# Editing a nanobody against Alishewanella TonB

Target, the energy transducer TonB from Alishewanella: MEEARAGGEGCATIEYVVTPDYQLHDVVALDASNRFFAREAKAAILKWQWQQLPAGLLTEPVKLQTRFEFCLETVEGRCDPEQLNARTQCRGDDMLPAVGYRVLVRS

Starting nanobody, numbered sequentially along the chain: QVQLQESGGGLVQPGGSLRLSCAASGSIISNMIMGWYRQVPGKERELVATIFNADIRLFADSARGRFTISRGNAKNTVYLQMNNLKPEDTAVYYCWSLNLAQNAPITWGQGTQVTVSS

Here is the predicted structure of the unmutated complex.
Amino acid sequence: MEEARAGGEGCATIEYVVTPDYQLHDVVALDASNRFFAREAKAAILKWQWQQLPAGLLTEPVKLQTRFEFCLETVEGRCDPEQLNARTQCRGDDMLPAVGYRVLVRS
Amino acid sequence: QVQLQESGGGLVQPGGSLRLSCAASGSIISNMIMGWYRQVPGKERELVATIFNADIRLFADSARGRFTISRGNAKNTVYLQMNNLKPEDTAVYYCWSLNLAQNAPITWGQGTQVTVSS
């Protein structure tokens, strides 16, 4: 059901705390176009390679916020970050395009 | 595969300023965490500054208050502005990047020399 709801595009803004040992805490969705995109955004953040970051970078926990704009790259350049950033459904200046490449449309 | 090219190093007198550049090719930097290490010969690498997506910026104690990190308008370049330089800032400065969203390995540049001499 969830995978058909938005045609593979939407948004979510996730707030989370990163500790100096690169563990994530208090991961919550502040906004989402639907719960599927909230779940996908949380899952993505938890899978990021946090442990590859240098040790000692953080001396105390930091609260971060990431706004995801999910977009399908059916042709190169379709998901222009400036156009995605201008959308207003999900809050946040910390916008990351989350571009899917698994569906290529043929004529 | 992302490739990083540093530039902007050189010789500068104490109290002077330099702006290092790190140009990334092969990926858009809006999806990347980028930063700078430095290394004095015979010593361990020292983390200097990191920029997360959307301008969250972190600095080592030695750099805080004197250095600034930013992304360029073209979004494929990261800059390290170094002010009030001191002889102990003399080192090879390496750019690095990590694309958390693509689960790609960390990439390092080849380095640019900064020399602060009296």

All structures and outcomes here were computed, and none was measured in a laboratory.

## Step 1: A54→G, L58→G, L100→T, P105→V

These four edits were predicted to weaken binding. Binder A54 had rested against target D94, binder L58 against target L57 and L58, and binder L100 against target W48, Q49 and W50, while P105 only grazed the target. Losing nonpolar surface may have been costly, but the variant could not be placed reliably.

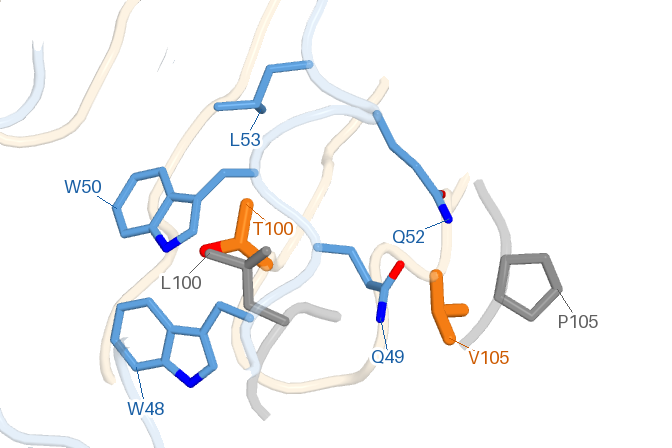
L100→T and P105→V near target W48, W50 and Q52, with old side chains gray, new ones orange and target residues blue. Here and below, any dashes link polar atoms that lie close in one sampled model; the text counts only contacts that most of the models share.

## Step 2: F52→Y, I56→L, L98→R, I106→K

With these edits, computed binding fell sharply. Binder F52, I56 and L98 had touched target L57, L64 and L53, respectively. Added polarity and charge may have suited this leucine-rich surface poorly, though no dependable model emerged to show it.

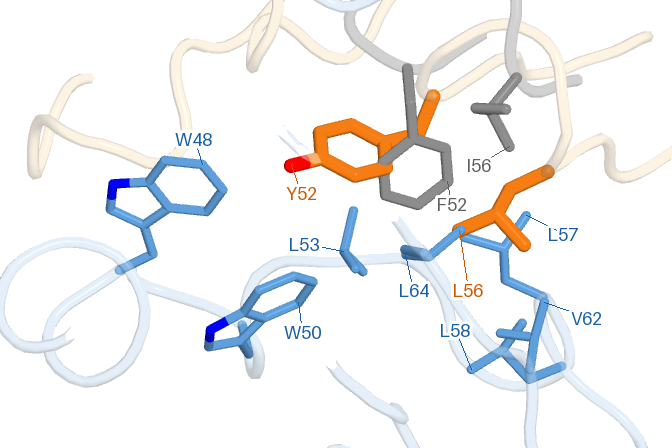
F52→Y and I56→L near target L57 and L64.

## Step 3: N31→P, F52→L

This pair ranked far higher and became the parent sequence. In CDR1, N31 had only brushed target L96 and P97, whereas proline packed against target W48 and L96. In CDR2, residue 52 shifted from target L57 to L64. Binder N53 gained a hydrogen bond to target Y16, and binder L100 a backbone hydrogen bond with target Q49. A better nonpolar fit probably contributed, but neither edit was tested alone.

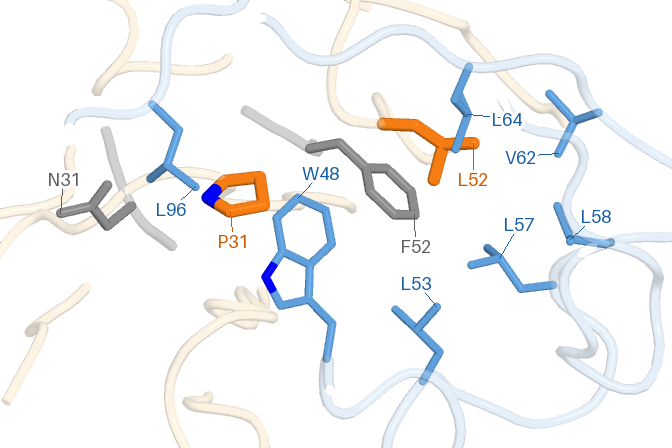
N31→P and F52→L near target W48, L57, L64 and L96.

## Step 4: P31→Y, T50→R

These edits were expected to hurt badly. Binder P31 had fitted against target W48 and L96, and binder T50 against target L57. Both replacements were bulkier, and arginine added charge beside a leucine. Without a trustworthy pose, crowding remained a guess.

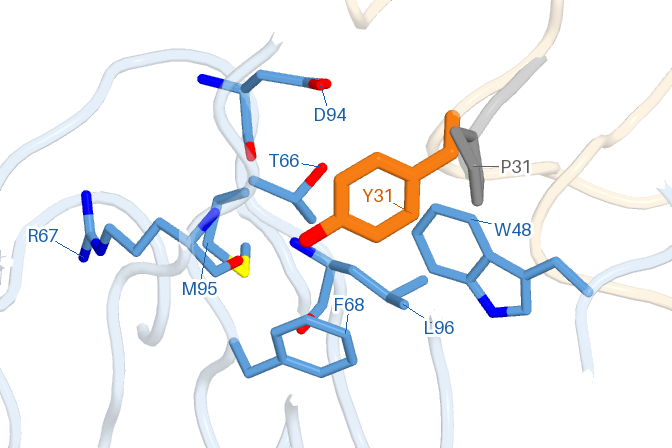
P31→Y, laid onto the parent's pose, near target W48 and L96.

## Step 5: L98→H

This CDR3 edit was predicted to strengthen binding and joined the parent sequence. Histidine kept leucine's packing against target Q52 and L53 and added a hydrogen bond to the backbone of target Q49. Binder I33 also reached target W50. The ring apparently suited a site offering both a surface to cover and a polar partner.

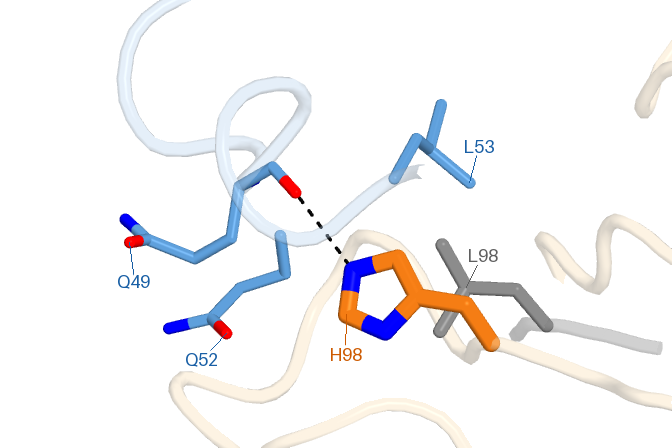
L98→H beside target Q49, Q52 and L53.

## Step 6: N103→D

This CDR3 edit was predicted to be harmless, with no real gain, so N103 stayed. Both side chains touched target Q49 and hydrogen-bonded to target Q52, consistent with their similar shapes and shared ability to accept hydrogen bonds.

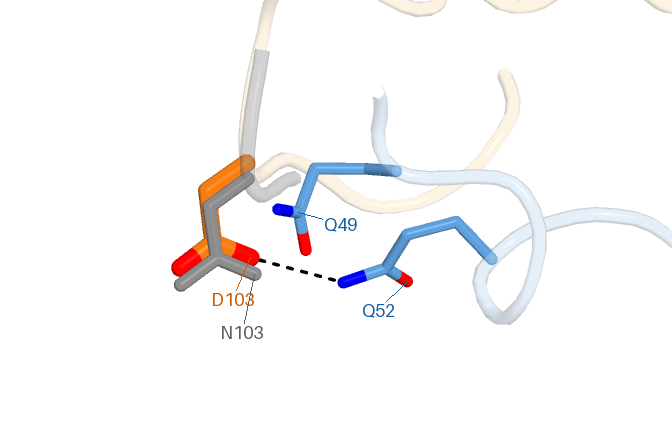
N103→D beside target Q49 and Q52.

## Step 7: T50→W

Tryptophan at this CDR2 position ranked far lower. It kept threonine's contact with target L57, hydrogen-bonded to that residue's backbone and reached target L58. However, binder I33 lost target W50, and binder N53 lost its bond to target Y16. The large ring may have disturbed the surrounding fit.

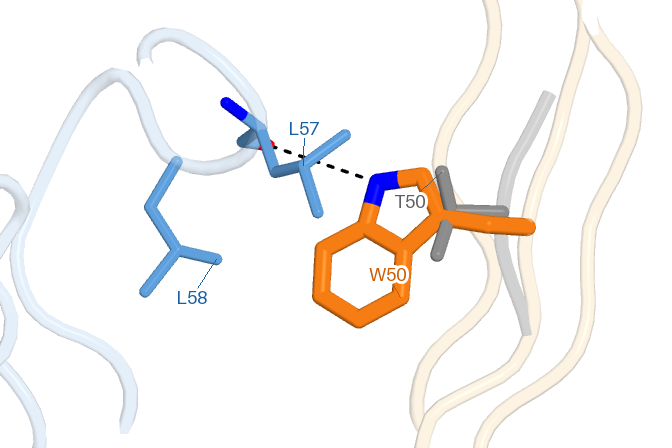
T50→W beside target L57 and L58.

## Step 8: T50→R, L52→Y, W96→I, L100→F

Computed binding dropped steeply with this set. Binder W96 had covered target L53, P54 and L57, and binder L100 had lain against target W48 and W50. The edits shrank the first, enlarged the second and again put arginine at 50. No reliable pose was available to separate their effects.

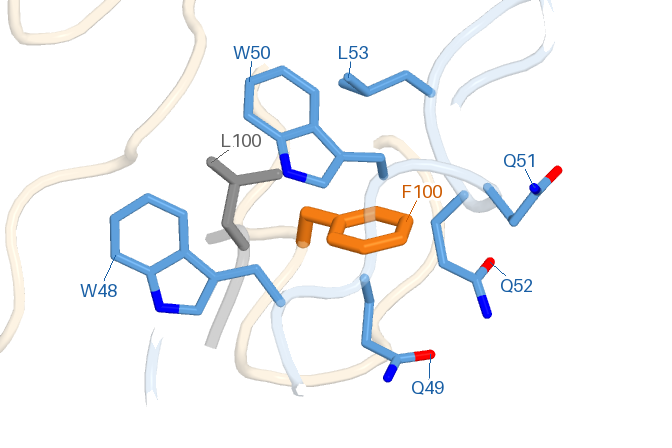
L100→F, laid onto the parent's pose, near target W48 and W50.

## Step 9: S30→D, I33→V, L52→K, I56→E

This combination was predicted to be harmful. Where L52 had made only glancing contacts, lysine formed a salt bridge with target D94 and hydrogen bonds to target Y16 and T66. Yet binder V33 lost target W50, and binder E56 lost target L64. The new polar contacts apparently did not make up for the lost packing.

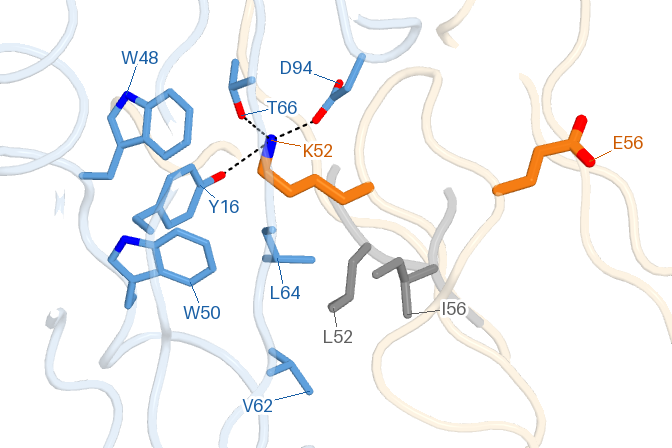
L52→K and I56→E near target Y16, L64, T66 and D94.

## Step 10: L100→S

This single edit was predicted to weaken binding greatly. Serine kept the backbone hydrogen bond with target Q49 and the contact with target W50, but lost target W48, as did binder P31. Leucine's nonpolar bulk against the tryptophans therefore seemed important.

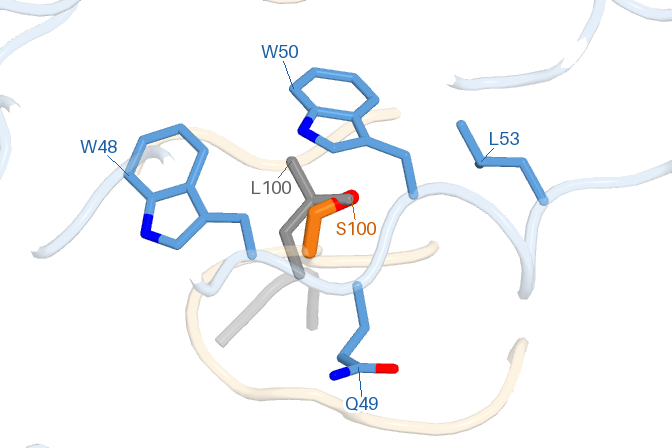
L100→S beside target W48, Q49 and W50.

## Step 11: N53→S, A54→P, I56→T, H98→L

Together these edits ranked lower. Binder S53 gave up asparagine's hydrogen bonds to target Y16 and D94, although binder P54 still touched D94. Binder T56 only skimmed target L64, and binder L98 could not bond to the backbone of target Q49. That last edit reversed step 5 and plausibly explained part of the decline.

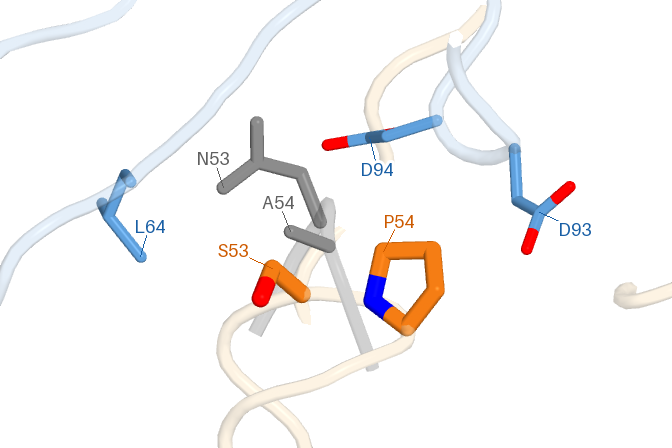
N53→S and A54→P near target L64, D93 and D94, with the old binder laid onto the new pose.

## Step 12: T50→F, L100→N

This pair was expected to hurt considerably. Binder F50 touched target P54 as well as L57, but binder N100 lost target W50 and the backbone bond with target Q49. Bulk at 50 and polarity at 100 had each fared poorly alone, so both may have contributed.

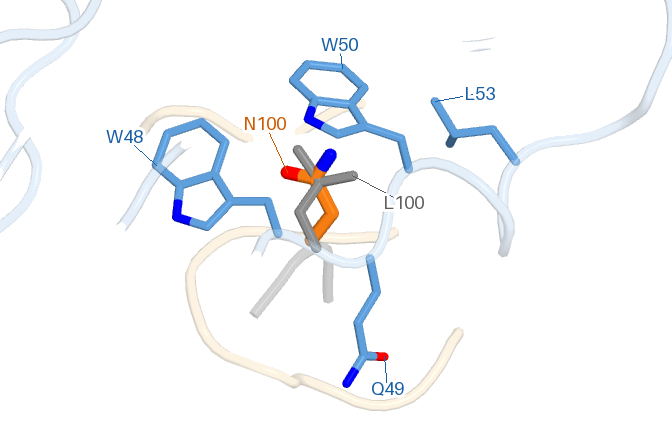
L100→N beside target W48, Q49 and W50.

## Step 13: I33→D, N103→D

Computed binding went down sharply, and the complex could not be modelled with confidence. Since N103→D alone had been neutral, I33→D was the likelier cause. It put a negative charge where isoleucine had packed against nonpolar target W50 and L53.

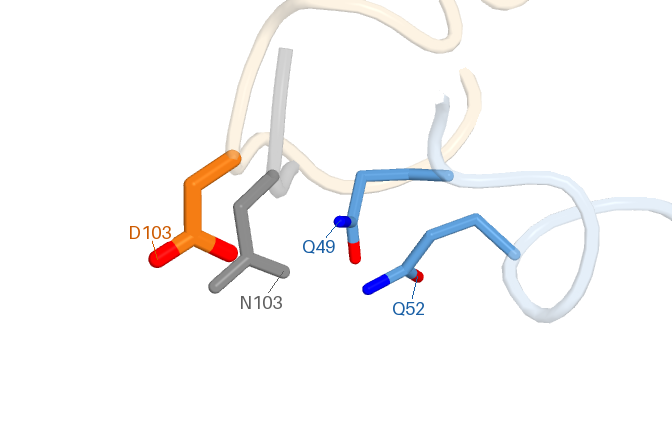
N103→D, laid onto the parent's pose, near target Q49 and Q52.

## Step 14: S30→G, L52→Y

These edits were predicted to weaken binding. Residue 30 still only grazed target L96. Binder Y52 packed against target L64 and hydrogen-bonded to target Y16, but binder N53 lost its own bond to Y16, and binder I33 lost target W50. The tyrosine may simply have traded one interaction for another.

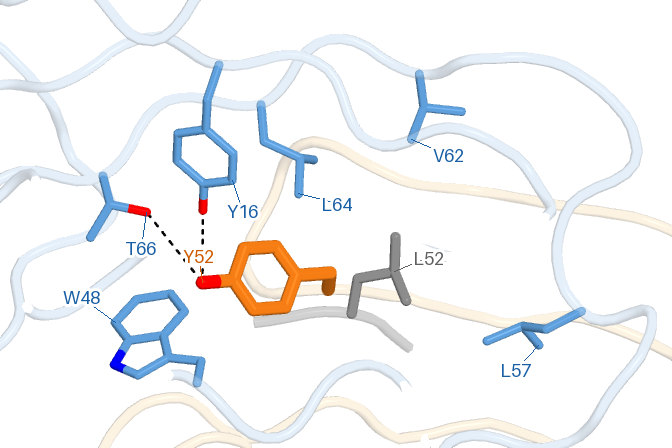
L52→Y near target Y16, L57 and L64.

## Step 15: S30→Y

This CDR1 edit left computed binding essentially unchanged and was not kept. Tyrosine, like serine, hardly met target L96, suggesting a tolerant position at the rim. Elsewhere, binder K75 gained a hydrogen bond to the backbone of target M95, while binder N53 lost one to target Y16.

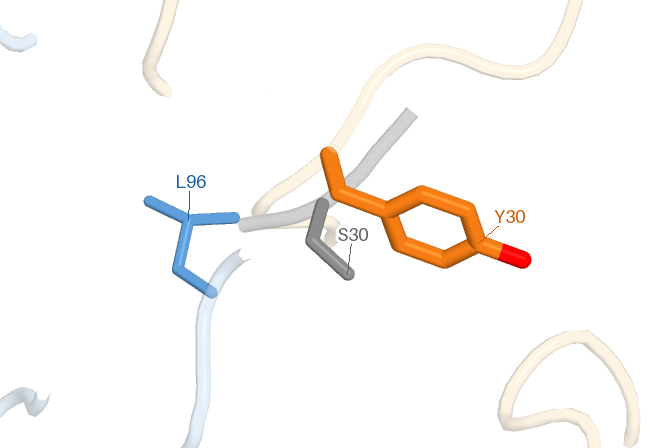
S30→Y near target L96.

## Step 16: L100→H

Histidine here was predicted to be very harmful. It still touched target W48 and W50, but the backbone bond with target Q49 disappeared, and binder P31 and I33 lost packing contacts. Together with the serine result, this suggested that the site needed leucine's shape and nonpolar character as well as its size.

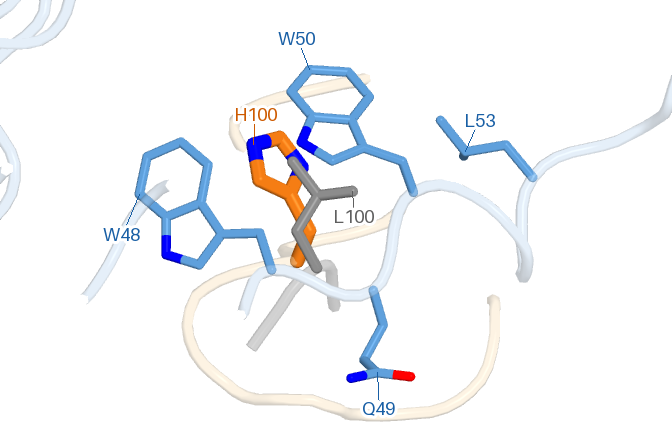
L100→H beside target W48, Q49 and W50.

## Step 17: N53→H, A54→R

This CDR2 pair ranked lower. Binder H53 kept the hydrogen bond to target Y16 and exchanged the one to D94 for one to target T66. Binder R54 bonded to target D94 through the backbone, without forming a salt bridge. Binder I33 lost target W50, but the contacts did not clearly explain the drop.

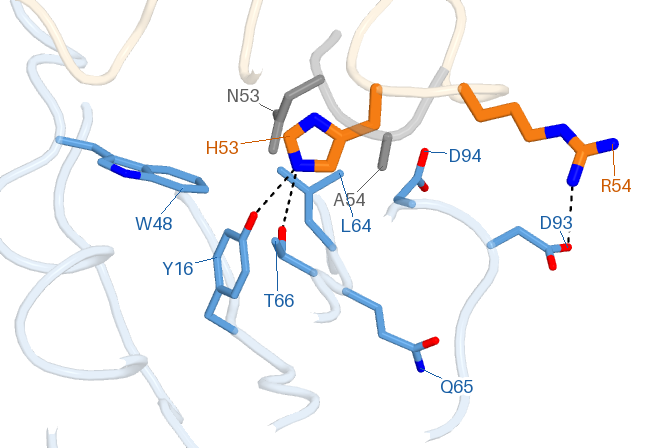
N53→H and A54→R near target Y16, T66 and D94.

## Step 18: L52→I, L100→V, N103→D, A104→P

These edits were expected to hurt severely, and the pose shifted. Binder I52 packed against target L64, but the shorter V100 kept only target W48, losing W50 and the backbone bond with Q49. Binder residues 103 and 104 came away from the target. Valine and the rigid proline may have reshaped CDR3.

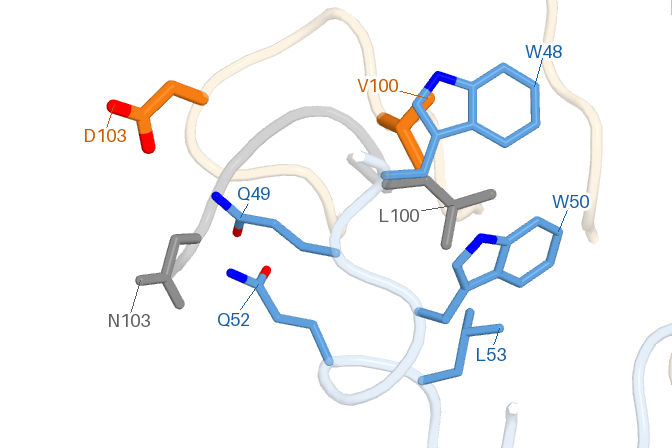
L100→V and N103→D near target W48, Q49, W50 and Q52.

## Step 19: S30→T, N53→S, A54→P, D55→R

This set was predicted to strengthen binding and was kept. Binder D55 had made no lasting contact, whereas arginine formed a salt bridge with target D93. Binder P54 packed against target D93 and D94, and framework K75 paired with D94. Binder S53 again gave up asparagine's hydrogen bonds, and T30 stayed peripheral. N53→S and A54→P had also appeared in the lower-ranked step 11, so charge complementarity and the retention of I56 and H98 plausibly made the difference, though no edit was isolated.

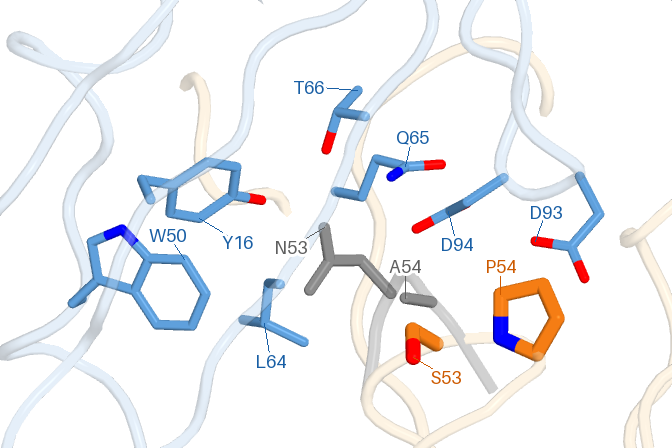
N53→S and A54→P near target Y16, D93 and D94.

## The final design

The best design came from step 19 and ranked far higher than the start, with a confidently predicted interface. It carried S30→T, N31→P, F52→L, N53→S, A54→P, D55→R and L98→H.

Final nanobody: QVQLQESGGGLVQPGGSLRLSCAASGSIITPMIMGWYRQVPGKERELVATILSPRIRLFADSARGRFTISRGNAKNTVYLQMNNLKPEDTAVYYCWSHNLAQNAPITWGQGTQVTVSS

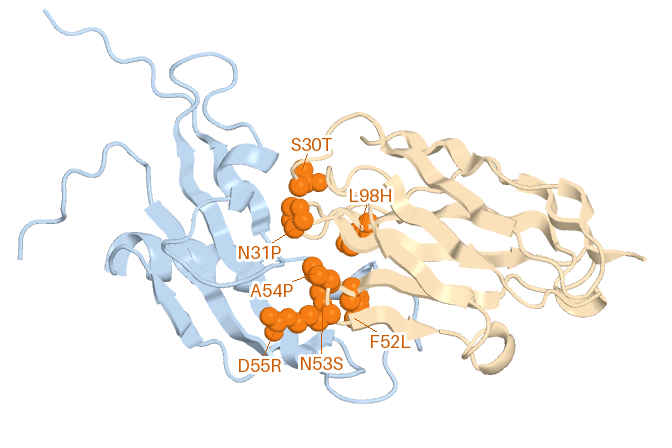
The final complex, with the target pale blue, the binder pale orange and side chains differing from the start as orange spheres.

## What this target wants

The predictions favored a nonpolar core. Binder L100 lay against target W48 and W50 and made a backbone hydrogen bond with Q49, and every variant that replaced it ranked lower. Binder P31 covered target W48 and L96, while binder I33, Y37, L47, T50, L58 and W96 met the target's L53, P54 and L57. Binder I56 covered target L64.

Around that core, the predictions favored histidine at binder 98 to bond with the backbone of target Q49, and asparagine or aspartate at binder 103 to bond with target Q52. Positive charge at binder 55 and 75 appeared to suit target D93 and D94.

They disfavored bulky residues at binder 50 and, less certainly, acidic ones at 33 and 56. New hydrogen bonds or salt bridges did not ensure better predicted binding when neighboring packing was lost.